Tuning an antibody against a Thauera PglD domain protein

The target is a PglD N-terminal domain-containing protein from Thauera, and the sequence here may be just one domain of it. The binder is an antibody Fv, with a heavy chain (HC) and a light chain (LC). Every structure and every change in binding below comes from computation, not experiment.

Target sequence: MRKIMLIGAGAGVSEEAVRAAFARIAPVEWVIIVRDGNPELPLILVAADVSHIGVYDVLVRADGLSLAGKRVRAHAVLR

Starting design: VH: QVQLQESGPGLVKPSETLSLTCTVSGSSISSYHWHWVRQPPGKGLEGLGVIHKDGSTYYNSALMSRVTISKDNSKSQVSLKMSSLTAADTAVYYCAREISYRVLDVWGQGTTVTVSS VL: DIQMTQSPSSLSASLGDRVTISCSASQGSSGLFNWYQQKPDGTVKLLIYYDFILKSGVPSRFSGSGSGTDYTLTISSLQPEDIATYYCQQTGKPVLTFGGGTKLEIK

Folding the sequences together gives this model.
Amino acid sequence: MRKIMLIGAGAGVSEEAVRAAFARIAPVEWVIIVRDGNPELPLILVAADVSHIGVYDVLVRADGLSLAGKRVRAHAVLR
Amino acid sequence: QVQLQESGPGLVKPSETLSLTCTVSGSSISSYHWHWVRQPPGKGLEGLGVIHKDGSTYYNSALMSRVTISKDNSKSQVSLKMSSLTAADTAVYYCAREISYRVLDVWGQGTTVTVSS
Amino acid sequence: DIQMTQSPSSLSASLGDRVTISCSASQGSSGLFNWYQQKPDGTVKLLIYYDFILKSGVPSRFSGSGSGTDYTLTISSLQPEDIATYYCQQTGKPVLTFGGGTKLEIK
């Protein structure tokens, strides 16, 4: 399991939409959307099983996903 | 502003039952999960248990036979009962709100409970 | 149950120093880590939640980082008001498990 951060989604993004989009890339354990700070710029955290294709390939496929009308950037939650 | 205030006896005798109340203002208690956490003198924080918004309860496995957490939505109160007290139960007792997925964002001031003959 | 190991148990540092506090969980590699500050008067406040997110109003000199079961809290430049005991907490179970605490003092 790795934690993946998605930045730049539309403000109306739902947990369900994130889970549905990310599940096409890797199995998802949980999704958390953080709206603390600026609710127009939600931060998305995804716990995903990266063992099948590796974290790098998961990040490449997650980067640029369209969520609530905007394209996200994907980062591994690193040390 | 959300505020939590613990209340109850400061001194109780061994073998008795501790009864504490957390009064919540500025927040609906039916929308959140509520924790009790204690701290013995000179020691760290110890989670006692949680009552979820749906009424489900979860307790520290070392204490679960002695601890009961309840709530009264109409009085905006969360309660802790702990039976069979010993000197080891001397501590500061806190209530706290779980805002989202096991984060305690608001804490009460704490109330000191001394268990002594 | 989850065992939390926090180190050091106490720490003495000078004003302006960079301070690092470590926390490890025995399990729960997909768990999230939160950090709390307890002032000498007993007041407890959330500092950092979900590994690295600063609670609103927390000074930017505080940061959280880590991965898997190993996490750190860093104070980039120690200030007098940072005298406190710091606790980590992991989200793996409904009943929360805290680290043993790190008491931070100024030299």

Residues are numbered sequentially along each chain, not by an antibody scheme.

The starting design sits against the target's strands, mostly through its light chain. In CDR-L2, LC Tyr50, Phe52 and Ile53 cover a hydrophobic patch formed by target Met5, Ile32, Val34, Leu43, Leu45 and Val77. Nearby, target Lys3 makes a salt bridge with LC Asp51 and hydrogen bonds with LC Tyr71 and the backbone of LC Gly31. In CDR-L1, LC Ser30 and Leu32 meet target Trp30 and its surroundings. LC Tyr49 reaches target Asp36, while HC Tyr101 leans on target Ile32.

Each step tries one swap on the working design, the best version so far, and is judged against it.

Step 1. What does LC Asp51→Tyr do in CDR-L2? Result: it is expected to reduce affinity sharply. The aspartate pairs with the positive charge of target Lys3, and with tyrosine there the model cannot place the antibody reliably. Trading a compact acid for a bulky neutral ring gives up that salt bridge, the likely cause. Asp51 stays.

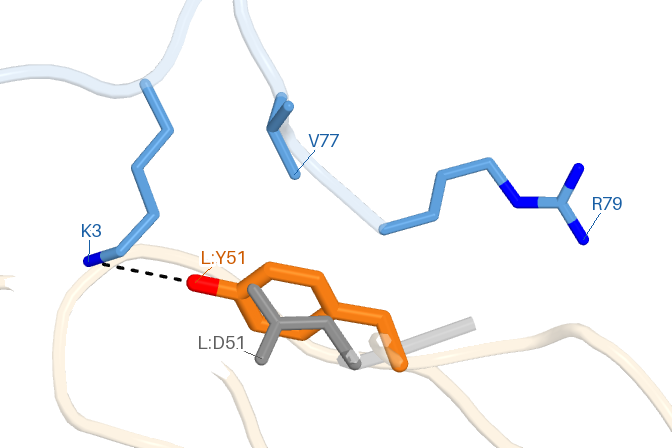
LC Asp51→Tyr beside target Lys3, Val77 and Arg79, with the old side chain in gray, the new one in orange and target residues in blue. In every panel, a dashed line is a polar contact in that particular model; the text counts only contacts that most of the models share.

Step 2. How does LC Gly31→Ala fare in CDR-L1? Result: it is superior by the score and joins the working design. Alanine keeps glycine's backbone hydrogen bond to target Lys3, and elsewhere LC Ser56 picks up a hydrogen bond to target Asp36. The added methyl group finds no partner of its own, so it may help by limiting the loop's flexibility.

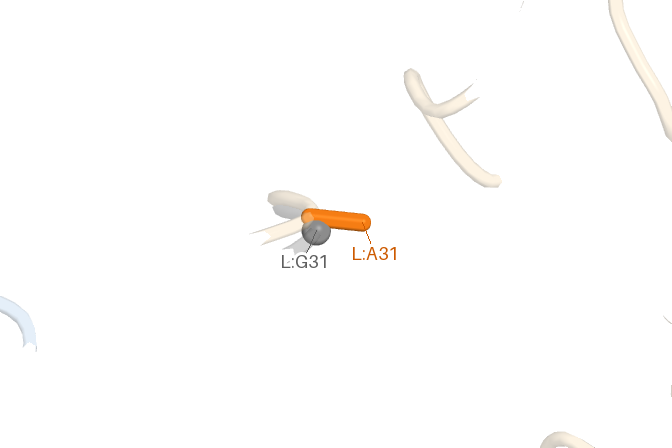
LC Gly31→Ala, with no target residue near enough to be drawn.

Step 3. What about LC Tyr49→Asn, in the framework next to CDR-L2? Result: the swap is expected to reduce affinity. Tyrosine rests against target Val34 and hydrogen-bonds to target Asp36, while asparagine holds neither, probably because it is too short. LC Gly66 also loses its backbone bond to target Arg79. HC Tyr101 gains contact with target Trp30, evidently too little to compensate, and Tyr49 is kept.

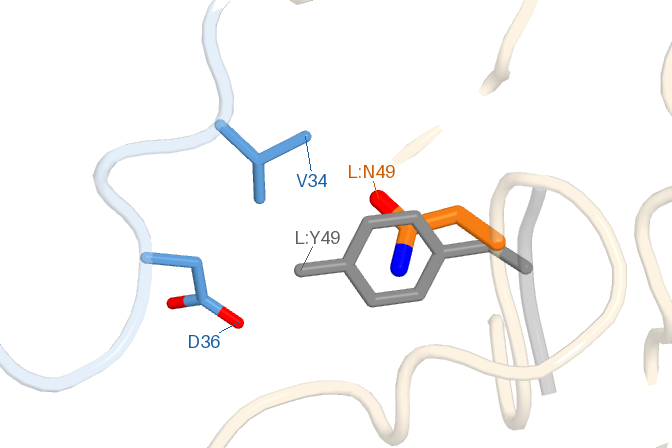
LC Tyr49→Asn with target Val34 and Asp36.

Step 4. What happens when LC Tyr50→Phe removes a hydroxyl from CDR-L2? Result: predicted affinity is about the same. Either ring lies against target Ile32, Val34 and Leu45, suggesting that the hydroxyl adds little on this nonpolar surface. HC Tyr101 gains a hydrogen bond to target Glu15, while the bonds from LC Ser56 and Gly66 drop away. The working design keeps tyrosine.

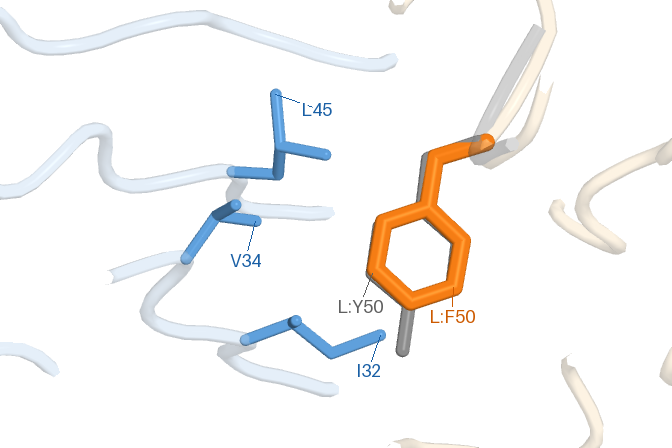
LC Tyr50→Phe with target Ile32, Val34 and Leu45.

Step 5. How does CDR-L1 respond to LC Leu32→Glu? Result: the design is far inferior by the score. Leucine nestles against target Trp30, whereas the glutamate version yields no trustworthy binding arrangement. A carboxylate is costly to strip of water and probably makes a poor substitute for hydrocarbon beside that ring. Leucine remains.

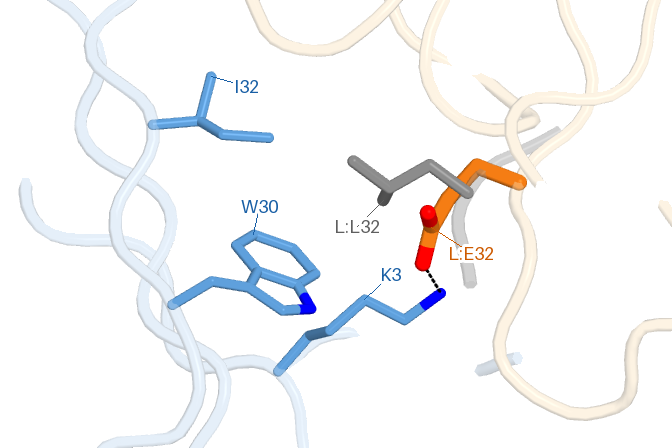
LC Leu32→Glu with target Lys3, Trp30 and Ile32.

Step 6. What follows from LC Ser56→Gly, at the end of CDR-L2? Result: there is no clear change by the score. Serine's hydrogen bond to target Asp36 disappears, as does the backbone bond between LC Gly66 and target Arg79. Both therefore look dispensable, which also makes the Ser56 bond a doubtful explanation for step 2. The swap is not adopted.

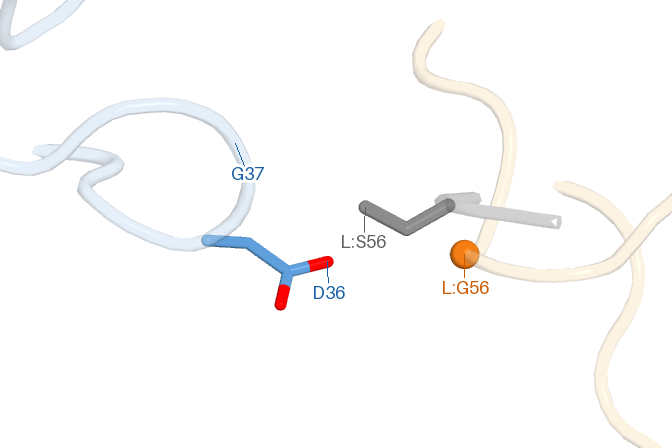
LC Ser56→Gly with target Asp36 and Gly37.

Step 7. What does HC Ile99→Lys bring to CDR-H3? Result: it is expected to enhance affinity and is carried forward. Neither side chain touches the target consistently at this stage. LC Ser30 adds a hydrogen bond to target Trp30, while the LC Ser56 and Gly66 bonds are lost. These contacts do not readily explain the gain, though a positive charge may suit a loop that lies near target Asp36.

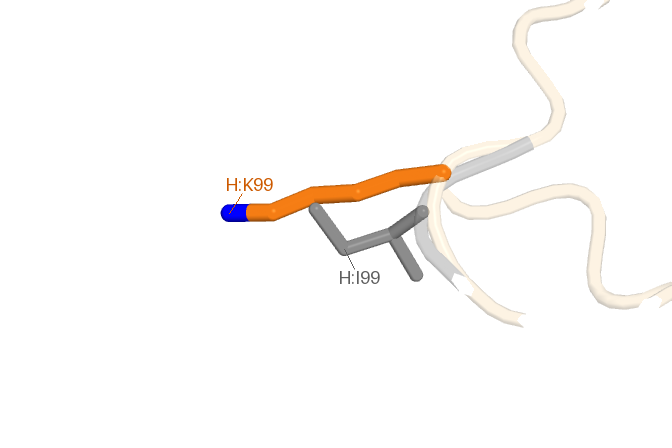
HC Ile99→Lys, with no target residue within drawing range.

Step 8. How does LC Ser30→Tyr play out in CDR-L1? Result: it is inferior by the score. Serine touches target Met1 and hydrogen-bonds to target Glu29 and Trp30. Tyrosine lies against Met1 and Glu29 but makes none of those bonds, and LC Phe52 slips off target Leu45. The small residue seems to permit a close polar fit that the ring disrupts, so Ser30 stays.

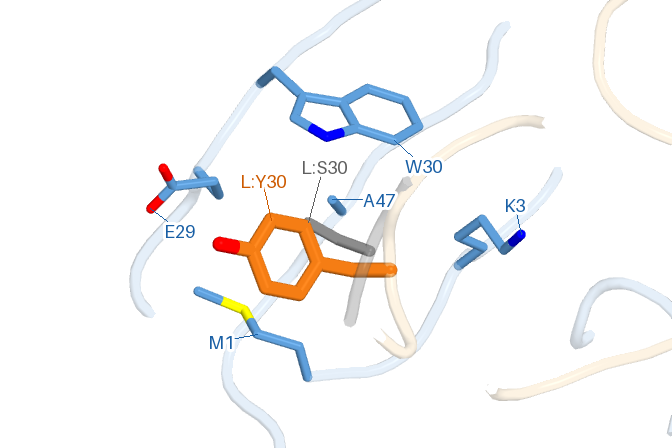
LC Ser30→Tyr with target Met1, Lys3, Glu29, Trp30 and Ala47.

Step 9. What does LC Asp51→Tyr do now that LC Ala31 and HC Lys99 are in place? Result: a large drop in affinity is again predicted. This time the tyrosine can be placed, hydrogen-bonding to target Lys3 and touching target Val77 and Leu78, and the LC Ser29 backbone also reaches Lys3. But the salt bridge is gone, LC Phe52 loses target Leu45 and Val77, and LC Ser30 loses a bond to target Trp30. Neutral contacts apparently cannot replace the charge pair, and the ring may crowd its neighbor. Aspartate is retained.

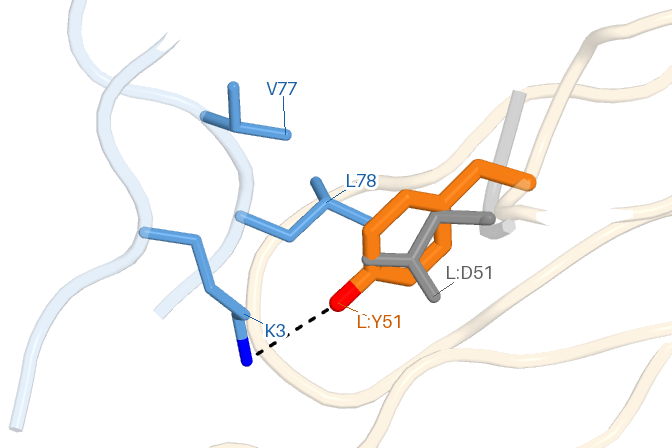
LC Asp51→Tyr with target Lys3, Val77 and Leu78.

Step 10. What comes of LC Leu32→Ala? Result: it is expected to reduce affinity greatly and is discarded. Leucine here contacts both target Lys3 and Trp30, and with alanine no dependable complex emerges. Alanine is uncharged, so taken with step 5 this suggests that the site needs nonpolar bulk, which a lone methyl group cannot supply.

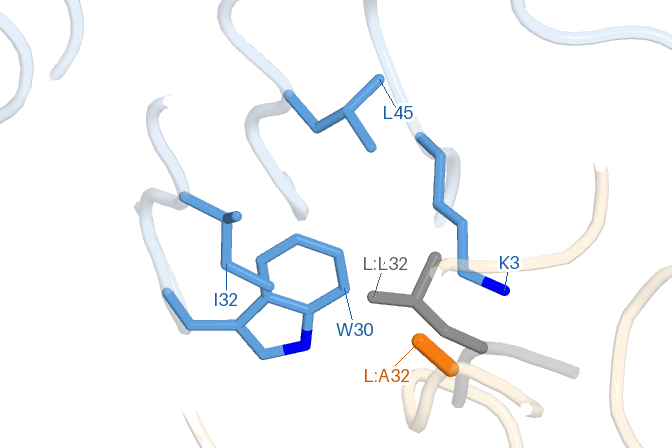
LC Leu32→Ala with target Lys3, Trp30, Ile32 and Leu45.

Step 11. What is the effect of HC Ser100→Asn in CDR-H3? Result: the swap is superior by the score and enters the working design. Serine only grazes target Asp36, whereas asparagine forms a hydrogen bond with it. The longer side chain carries an amide donor, a natural partner for an acid, and its extra reach plausibly explains the gain.

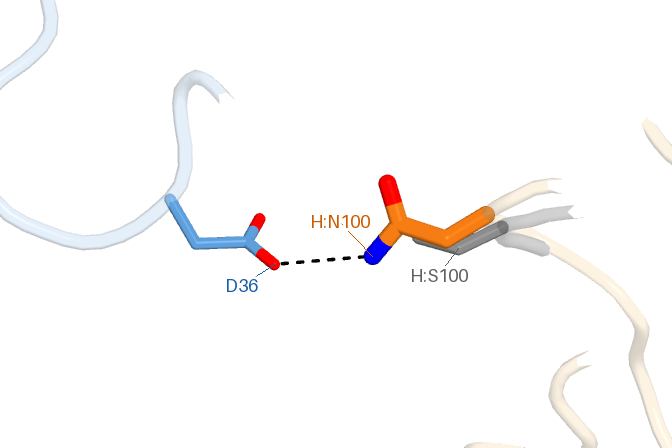
HC Ser100→Asn with target Asp36.

Step 12. How about LC Pro94→Ser in CDR-L3? Result: expected affinity is essentially unchanged. Neither residue has a lasting contact with the target, so exchanging a rigid ring for a small polar group has little to act on. LC Leu32 does gain contact with target Leu45, without evident benefit. Proline stays.

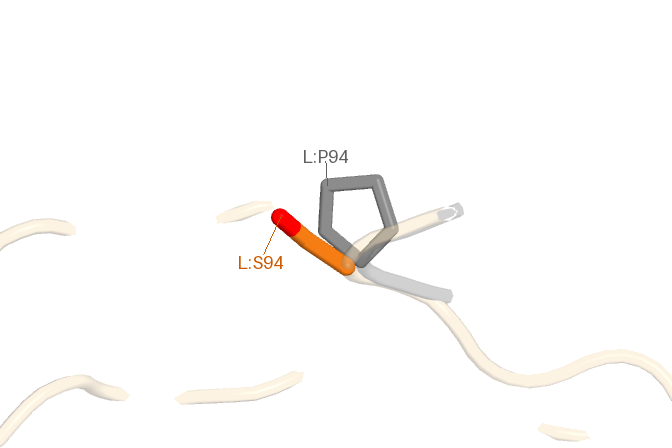
LC Pro94→Ser, with no target residue close enough to show.

Step 13. And LC Leu96→Ala, further along CDR-L3? Result: the two designs are about level by the score. Leucine makes no regular contact with the target and neither does alanine, so shortening this side chain costs no interface packing. The working design is unchanged.

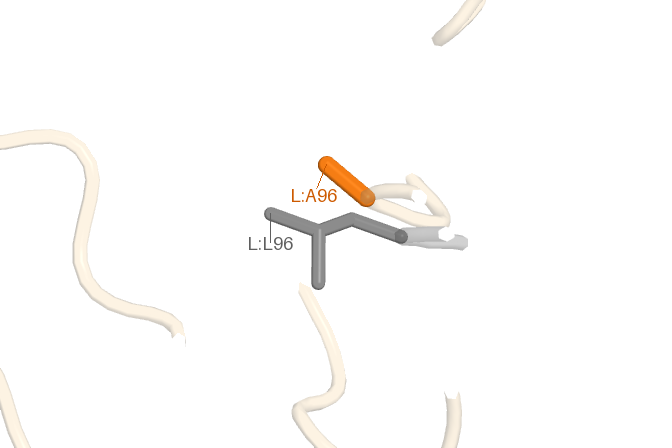
LC Leu96→Ala, with no target residue near enough to appear.

Step 14. What happens with HC Tyr101→Lys in CDR-H3? Result: it is expected to enhance affinity and is kept. By now the tyrosine only brushes target Ile32, and lysine has no stable target contact at all. The ring was apparently contributing little, but the contacts do not show why lysine does better. Added positive charge near target Asp36 is one possibility.

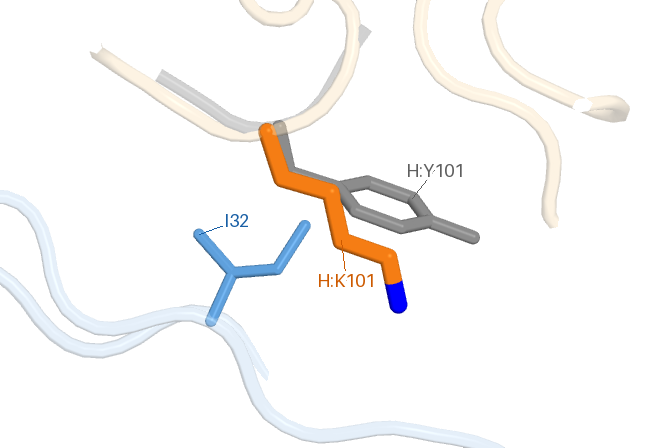
HC Tyr101→Lys with target Ile32.

Step 15. How does LC Leu96→Ala fare with HC Lys101 present? Result: once more, predicted affinity hardly moves. Both side chains remain out of steady contact with the target, which supports the view that this position lies outside the binding surface. Leucine is left in place.

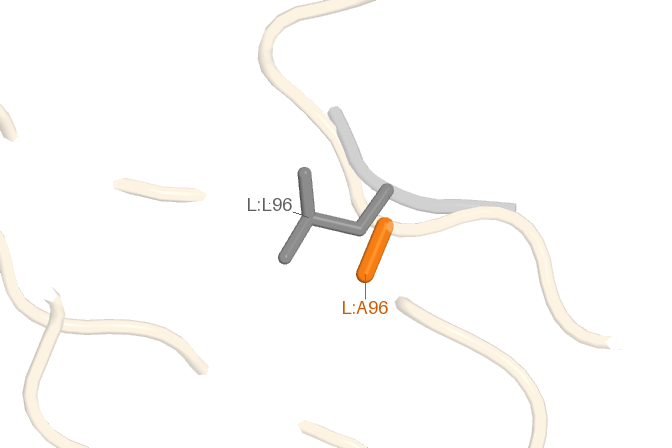
LC Leu96→Ala, again with no target residue in drawing range.

Step 16. What does LC Leu32→Pro do? Result: it is inferior by the score. Leucine now spans target Lys3, Trp30 and Leu45, while proline reaches only Trp30. The backbone bond to Lys3 shifts from LC Ala31 to LC Ser30, and LC Phe52 loses target Met5 and Leu43. Proline probably supplies only part of the required nonpolar bulk and may also reshape the loop. Leu32 is kept.

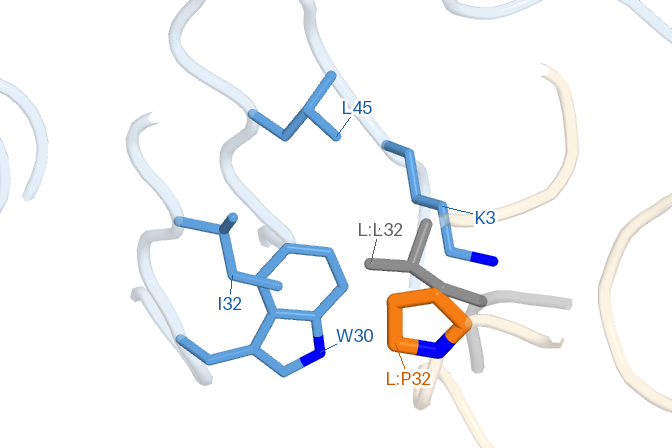
LC Leu32→Pro with target Lys3, Trp30, Ile32 and Leu45.

Step 17. What is the outcome of LC Tyr50→Ser? Result: it is expected to reduce affinity steeply. Tyrosine covers target Ile32, Val34 and Leu45, and with serine the model settles on no convincing complex. Phenylalanine drops the hydroxyl at no clear cost, while serine keeps a hydroxyl and drops the ring, so the ring appears to do the work. Tyr50 remains.

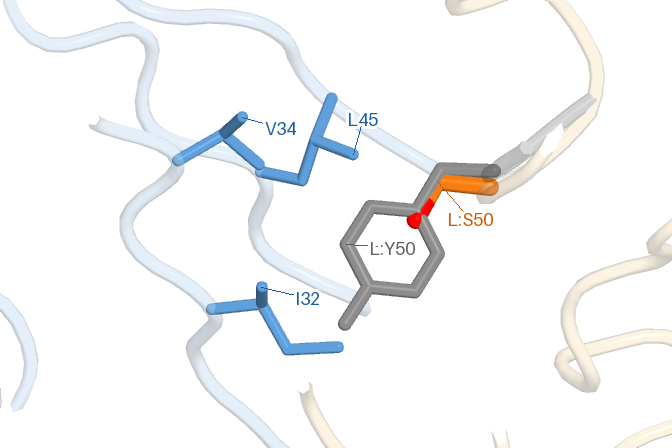
LC Tyr50→Ser with target Ile32, Val34 and Leu45.

Step 18. What does HC Tyr58→Lys do in CDR-H2? Result: it is roughly equivalent by the score and is not taken up. Neither residue engages the target consistently. Unlike the lysines in CDR-H3, this one brings no gain, which suggests that any benefit from positive charge depends on its location.

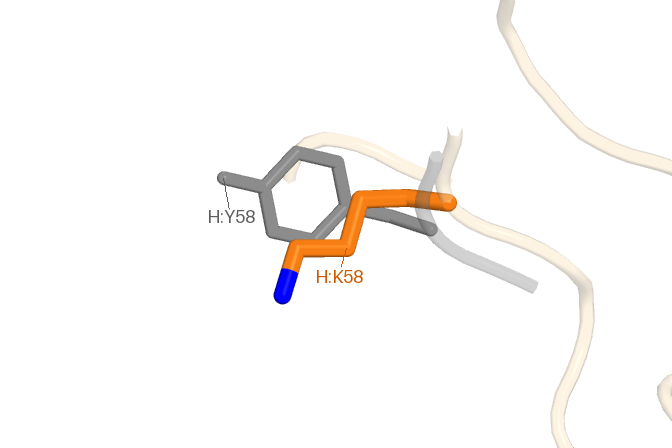
HC Tyr58→Lys, with no target residue close enough to be drawn.

The best design overall is the one from step 14, carrying LC Gly31→Ala, HC Ile99→Lys, HC Ser100→Asn and HC Tyr101→Lys.

Final design: VH: QVQLQESGPGLVKPSETLSLTCTVSGSSISSYHWHWVRQPPGKGLEGLGVIHKDGSTYYNSALMSRVTISKDNSKSQVSLKMSSLTAADTAVYYCAREKNKRVLDVWGQGTTVTVSS VL: DIQMTQSPSSLSASLGDRVTISCSASQGSSALFNWYQQKPDGTVKLLIYYDFILKSGVPSRFSGSGSGTDYTLTISSLQPEDIATYYCQQTGKPVLTFGGGTKLEIK

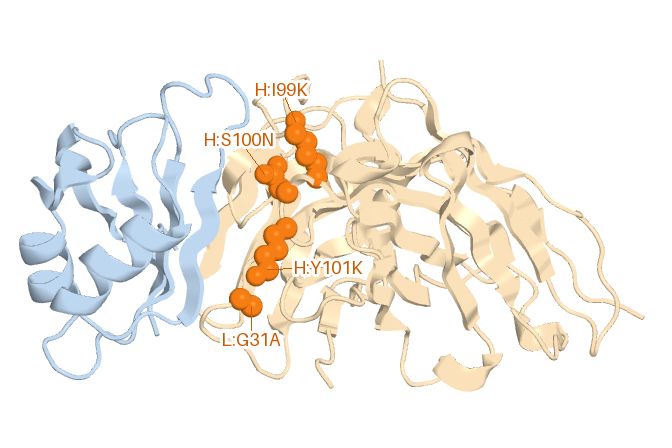
The whole final complex, with the target in pale blue, the binder in pale orange and the side chains that differ from the start as orange spheres.

This design is far superior to the start by the score, and its interface is modelled with confidence. HC Lys99 now forms a salt bridge with target Asp36, a contact not seen when the swap was introduced.

So what does this target want? The predictions favor a light chain that covers its hydrophobic strands: an aromatic ring at LC 50, either tyrosine or phenylalanine, and leucine at LC 32 against target Trp30. LC Phe52 and Ile53 complete that cover, though neither was varied.

Around this patch, the predictions favor matched polar partners. Target Lys3 is best served by aspartate at LC 51, supported by LC Tyr71 and the backbone of LC Ala31. Target Glu29 and Trp30 suit a small hydrogen-bonding serine at LC 30. Target Asp36 suits donors and positive charge, supplied by LC Tyr49, HC Asn100 and HC Lys99. Lysine is also preferred at HC 101, for less clear reasons.

The swaps tried at LC 56, 94 and 96 and HC 58 make little predicted difference. The changes to avoid are shrinking the rings at LC 49 or 50, putting a smaller or acidic residue at LC 32, and placing a bulky tyrosine at LC 30 or 51.